# Editing a nanobody against a Pelagibius HPt domain-containing protein

The target is an HPt domain-containing protein from Pelagibius: MGLDNDKSAAMRAAFQADLARRLSEIEAVIDQLQTGRASFEEASAAFSAQLHDIKGTGRPFGVPQATDLAADFERTIKTETWREENAPGLVRQLVSRLRALC

Starting nanobody, numbered sequentially: QVQLQESGGGLVAAGGSLRLSCAASGNVFSINIMGWYRQAPGKERELVASITRSGKTNYADSVKGRFTISRDNAKNTVYLAMASLKPEDTAVYYCAASEFDENLISLTSPAWMDYWGQGTQVTVSS

This is the structural model for those sequences.
Amino acid sequence: MGLDNDKSAAMRAAFQADLARRLSEIEAVIDQLQTGRASFEEASAAFSAQLHDIKGTGRPFGVPQATDLAADFERTIKTETWREENAPGLVRQLVSRLRALC
Amino acid sequence: QVQLQESGGGLVAAGGSLRLSCAASGNVFSINIMGWYRQAPGKERELVASITRSGKTNYADSVKGRFTISRDNAKNTVYLAMASLKPEDTAVYYCAASEFDENLISLTSPAWMDYWGQGTQVTVSS
Repeated sequence: MGLDNDKSAAMRAAFQADLARRLSEIEAVIDQLQTGRASFEEASAAFSAQLHDIKGTGRPFGVPQATDLAADFERTIKTETWREENAPGLVRQLVSRLRALC
Repeated sequence: QVQLQESGGGLVAAGGSLRLSCAASGNVFSINIMGWYRQAPGKERELVASITRSGKTNYADSVKGRFTISRDNAKNTVYLAMASLKPEDTAVYYCAASEFDENLISLTSPAWMDYWGQGTQVTVSS
């Protein structure tokens, strides 16, 4: 009971710390996009890479909600709403939901 | 803050129909997506149907063709018409709402939802 619960809690905590770091990086990419220091294509690629990693690690580390949010958002990137004028707002809403999981 | 009030649950025979309603009150202009989730004993809460302010719908595969979601924006109310009910549809049904931008994120995860109703029991007897 205690050792397996300790391992699960440690894995979850490690993911949560990693997620907090990724969210700071995502916020920096939004800033780069909005200040013209990154193109929409560059920002989209950076967001996609972070989503892929969050999707792949959330569930195994005991935070399945992060996997589910990332997967849902990946589908949004493939839609007509994924445009430069809309992307910062959509990403900030995702960040808000993911930060609640940290 | 938004409050959600469900109604319309109950006991119904297999093959029967029910219509759930959920009225939103409070800061309703912030709500872009409304929908229904359900939770059977021992199972995770799962999407049933969602609808955006512009009328775009998303349905779970298990209810397609049997359930219809609709929305009256003037009344800030969402409806779930459930037909051809099966015992497998037995669950607590929760109204949910999200402030997320209205366009095109699939609302499969409950984690997108900002507000929840108290739930209404639907029981389908075999």

All structures and binding outcomes here are predicted, not measured.

## 1. S98→D/F100→L/L104→F/W112→F

What happens with S98→D/F100→L/L104→F/W112→F in CDR3?

The variant ranks worse, so the starting design remains the parent. Binder W112 originally lies against target L69, L94 and R97 and hydrogen-bonds to target D72, a bond phenylalanine's ring cannot make. That loss may matter, but the variant has no reliable pose and no edit can be singled out.

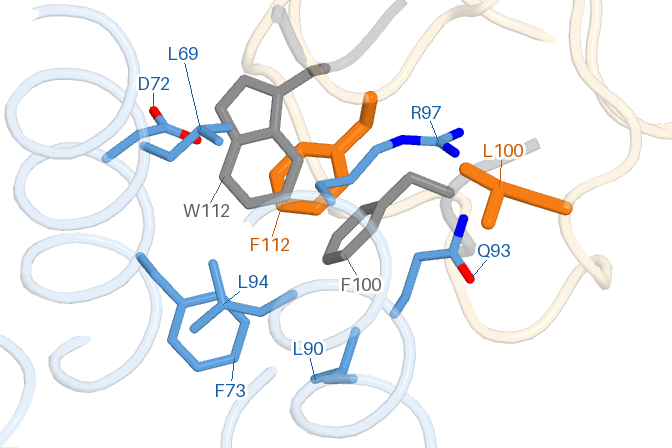
W112→F and F100→L near target L69, D72, Q93 and R97, with old side chains gray, new ones orange and target residues blue. The close-ups each come from a single predicted structure, whose polar contacts are dashed; the text follows the consensus of the predictions, so the two can differ.

## 2. F100→L

How does F100→L fare alone?

It is predicted to bind better and becomes the parent. Phenylalanine rests on target helix residues Q93 and R97, while leucine keeps only Q93. Binder L104 gains packing on target Q93, and binder L107 on target D72, suggesting that the smaller side chain lets CDR3 settle closer.

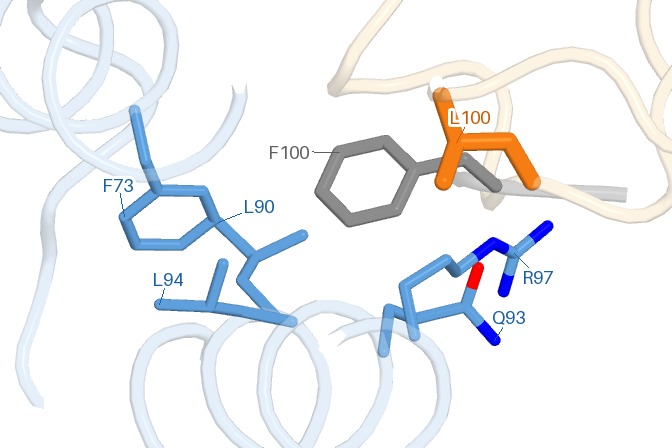
F100→L beside target Q93 and R97.

## 3. S54→G

Does S54→G in CDR2 matter?

The edit is predicted to be tolerated, with no clear gain, and is not kept. Neither serine nor glycine makes lasting contact with the target.

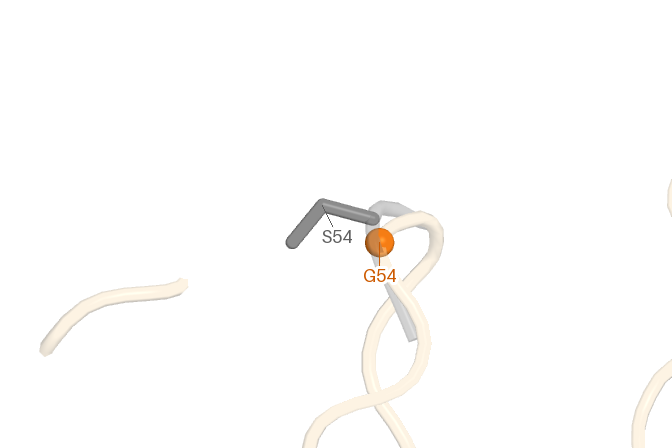
S54→G, with no target residue nearby.

## 4. E99→L/S109→M/A111→Y/D114→Y

What follows from E99→L/S109→M/A111→Y/D114→Y in CDR3?

The set is computed to be strongly unfavorable and is dropped. In the parent, binder D114 forms a salt bridge with target R97, and binder A111 sits against target L69. Lost charge and added bulk are plausible causes, though no dependable pose emerges to show this.

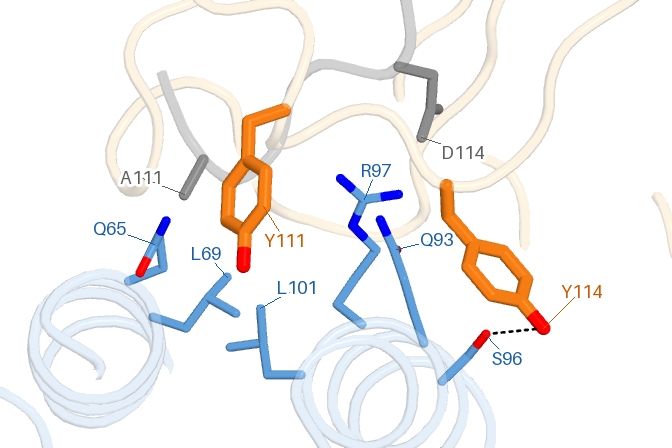
A111→Y and D114→Y near target Q65, L69 and R97.

## 5. V28→T

Does V28→T in CDR1 shift the ranking?

It ranks about the same, and the parent stays. Neither side chain engages the target steadily. Binder W112 gains a backbone hydrogen bond to target R97, without evident benefit.

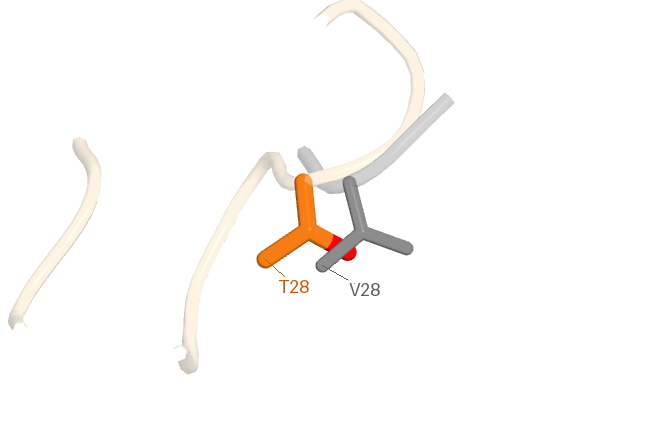
V28→T, with no target residue in range.

## 6. L100→D

How does L100→D compare with the parent?

It is predicted to bind far worse, so leucine stays. Leucine leans on target Q93, whereas the aspartate variant cannot be placed with confidence. Despite the nearby positive charge of target R97, this position seems to need nonpolar packing.

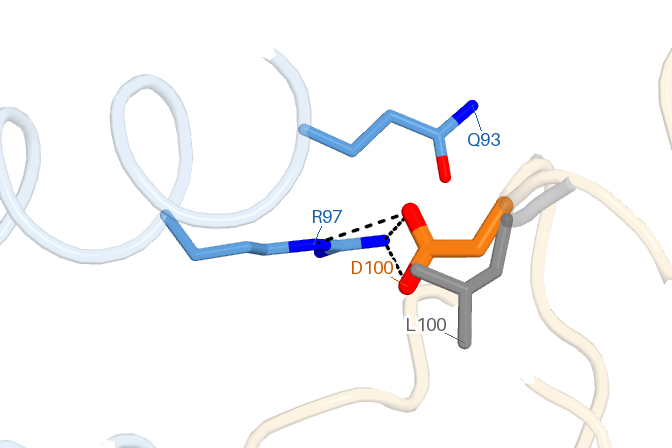
L100→D beside target Q93 and R97.

## 7. A111→V

What does A111→V do in CDR3?

The edit is predicted to be damaging and is discarded. Valine keeps alanine's contact with target L69 and adds target Q65, but binder S98 loses its hydrogen bond to target R97 while the binder's W112 backbone gains one. The branched side chain may shift the loop.

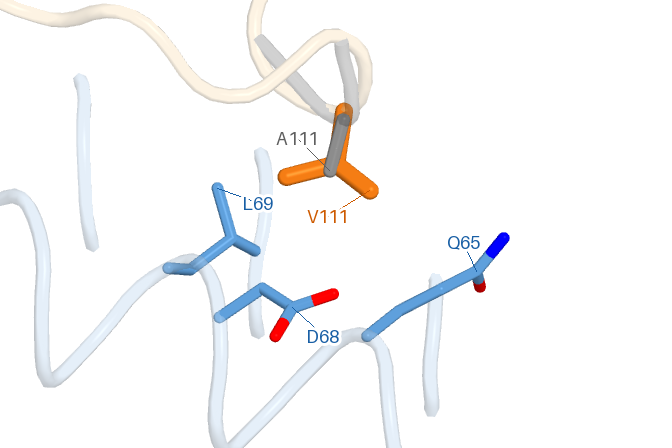
A111→V near target Q65, D68 and L69.

## 8. S98→Q

What comes of S98→Q in CDR3?

The variant ranks worse, and serine is retained. Serine hydrogen-bonds to target R97, which glutamine only grazes. The longer side chain probably fits this spacing poorly.

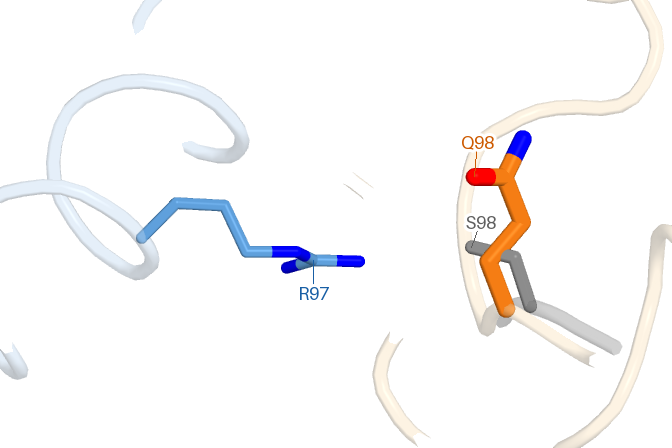
S98→Q beside target R97.

## 9. F29→S

Does F29→S in CDR1 make a difference?

Predicted binding is essentially unchanged, and the edit is left behind. Neither the aromatic ring nor the small hydroxyl group has a consistent partner on the target.

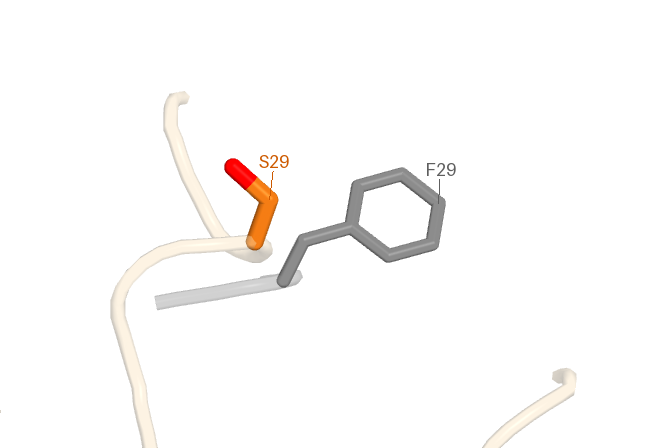
F29→S, with no target residue close by.

## 10. M113→S

How does CDR3 respond to M113→S?

The edit is predicted to be tolerated, ranking level with the parent, which stays. Neither residue holds a target contact. Binder S98 loses its hydrogen bond to target R97 here too, so that loss alone may not explain variants 7 and 8.

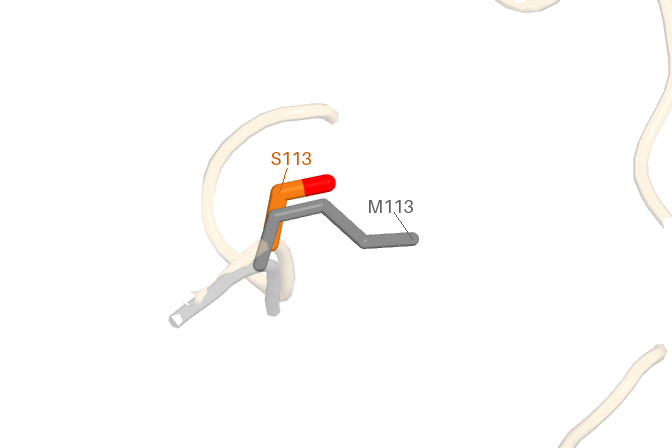
M113→S, with no target residue near enough to draw.

## 11. L100→T/L107→Y/S109→N/W112→D

Where does the CDR3 variant L100→T/L107→Y/S109→N/W112→D rank?

It ranks far worse and is set aside, with no trustworthy pose. The parent's W112 nestles among target L69, D72, F73, L94 and R97. Aspartate would remove that broad packing and put a negative charge near target D72, although the other edits may share the blame.

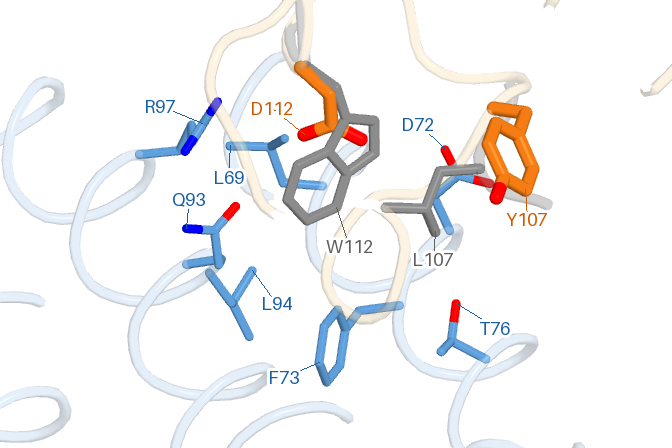
W112→D and L107→Y, overlaid on the parent's pose near target L69, D72, F73 and R97.

## 12. S98→N/L104→D/S106→D/L107→M

What is the effect of S98→N/L104→D/S106→D/L107→M in CDR3?

The combination is computed to be unfavorable, so the parent stands. Binder M107 extends leucine's contact with target D72 to F73 and T76. However, binder N98 loses the hydrogen bond to target R97, binder D104 no longer packs against target Q93, and binder D101 lets go of target L90 and Q93. These losses apparently outweigh the added packing.

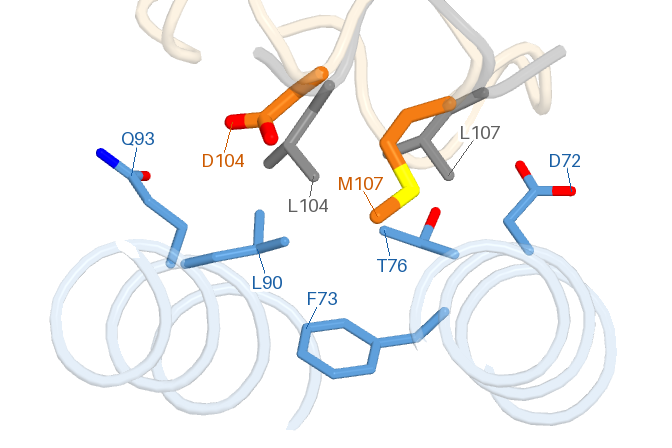
L107→M and L104→D near target D72, F73, T76, L90 and Q93.

## 13. V28→T/R53→S/S54→G/K56→R

What happens with V28→T/R53→S/S54→G/K56→R across CDR1 and CDR2?

The variant is predicted to bind far better and becomes the parent. None of these positions had a stable target contact, and now only binder R56 brushes target E80 and T81. In CDR3, N103 gains a backbone hydrogen bond to target T81 and packing on target L90, and binder I105 gains a backbone bond to target T76. Binder L107 and W112 lose packing on target D72 and F73, respectively.

V28→T and S54→G were neutral alone, which points to R53→S, K56→R or the combination. The edited residues' own contacts do not explain so large a gain.

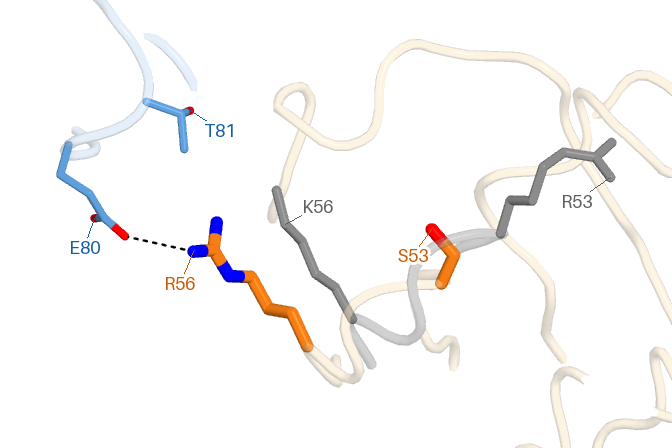
K56→R and R53→S, shown with target E80 and T81.

## 14. I105→R/S106→A/T108→Y/S109→Y

How does I105→R/S106→A/T108→Y/S109→Y fare in CDR3?

It is predicted to be severely damaging and is not carried forward. In the parent, this stretch makes backbone hydrogen bonds to target helix residues D72, R75 and T76. Larger side chains may disrupt that close fit, but the variant's pose is too uncertain to tell.

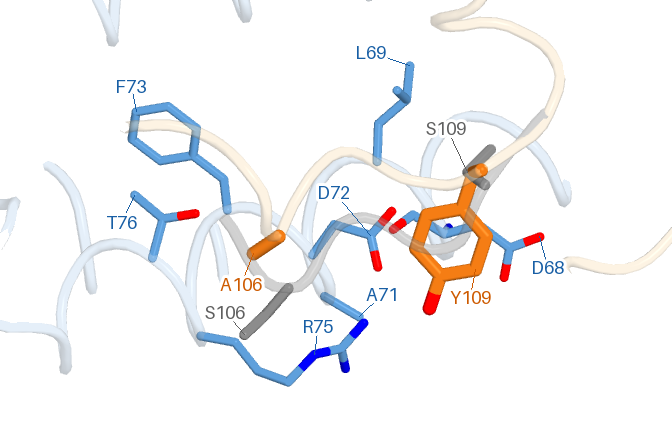
S109→Y and S106→A, overlaid on the parent's pose near target D68, D72, R75 and T76.

## 15. T108→Y

What does T108→Y do by itself?

The edit is predicted to be advantageous and joins the parent. Threonine's side-chain hydrogen bonds to target D72 and R75 give way to tyrosine packing against R75, while the backbone bond to D72 remains. Binder L107 also regains contact with target D72. An aromatic ring can lie well against arginine, which may explain the gain, and this edit alone does not account for variant 14.

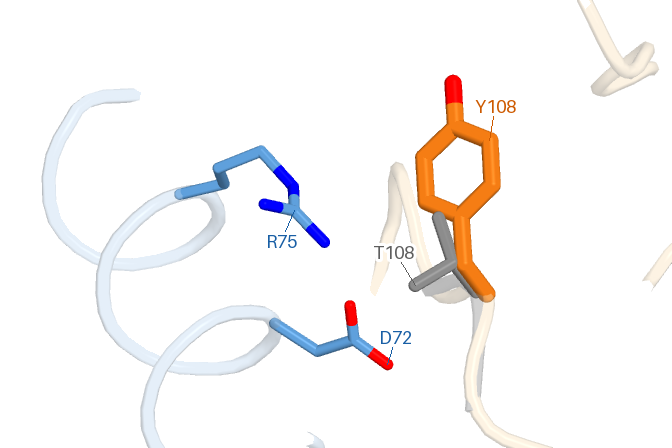
T108→Y beside target D72 and R75.

## 16. D101→E

How does D101→E in CDR3 compare?

It ranks far worse, and aspartate stays. Glutamate keeps the backbone hydrogen bond to target Q93, but its packing moves from target L90 to Q93. Binder N103 loses its backbone bond to target T81 and its packing on target L90, and binder S106 loses its backbone bond to target R75. The charge is unchanged, so the extra length seems to unsettle the loop.

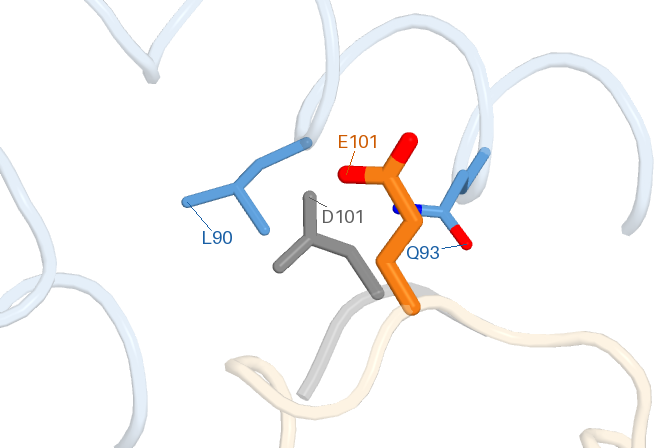
D101→E beside target L90 and Q93.

## 17. S98→Y/N103→L/S109→R/A111→W

What results from S98→Y/N103→L/S109→R/A111→W in CDR3?

The set is computed to be highly unfavorable and is rejected. The parent's small S98, S109 and A111 meet target R97, D68 and L69, respectively, and its N103 reaches target T81 and L90. Crowding is a reasonable guess, but the edits are not separated and no convincing pose is found.

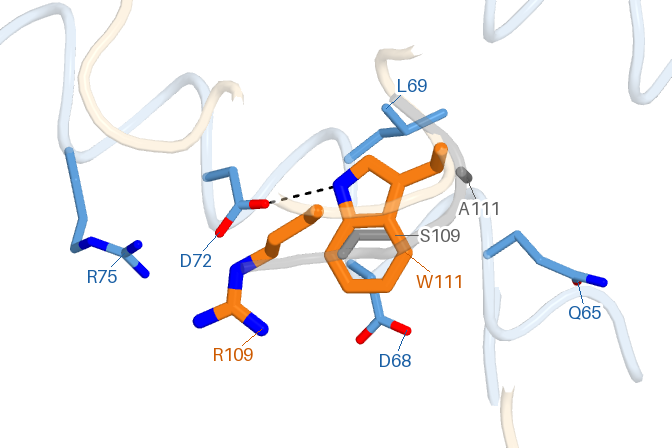
A111→W and S109→R near target Q65, D68, L69 and D72.

## What this target wants from a binder

Variant 15 is the overall best. It carries V28→T/R53→S/S54→G/K56→R/F100→L/T108→Y, ranks far better than the start and has a confidently predicted interface.

Its sequence: QVQLQESGGGLVAAGGSLRLSCAASGNTFSINIMGWYRQAPGKERELVASITSGGRTNYADSVKGRFTISRDNAKNTVYLAMASLKPEDTAVYYCAASELDENLISLYSPAWMDYWGQGTQVTVSS

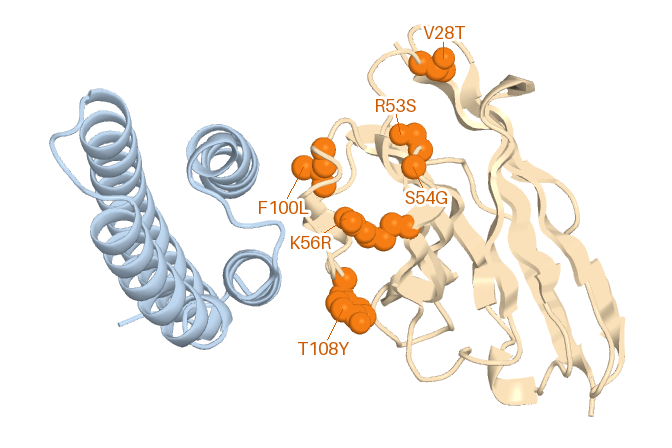
The final complex, with the target pale blue, the binder pale orange and side chains that differ from the start as orange spheres.

The predictions favor a CDR3 fitted closely along the target's helices. Binder W112 supplies a broad ring against target L69, L94 and R97 and a hydrogen bond to target D72, while acidic binder D114 pairs with target R97, though neither was edited alone. Binder L104 adds nonpolar packing on target F73 and L90. Backbone hydrogen bonds tie binder N103, I105, S106, Y108 and S109 to target T81, T76, R75 and D72.

Single edits to the binder favor a short serine at 98, leucine over phenylalanine or aspartate at 100, aspartate over glutamate at 101, an aromatic tyrosine at 108 and a small alanine at 111. The CDR1 and CDR2 edits are favored as a group, despite little direct contact.

The predictions argue against a negative charge at binder position 100 and larger side chains at 98, 101 or 111. They also discourage changing several CDR3 residues together, which ranks worse every time it is tried.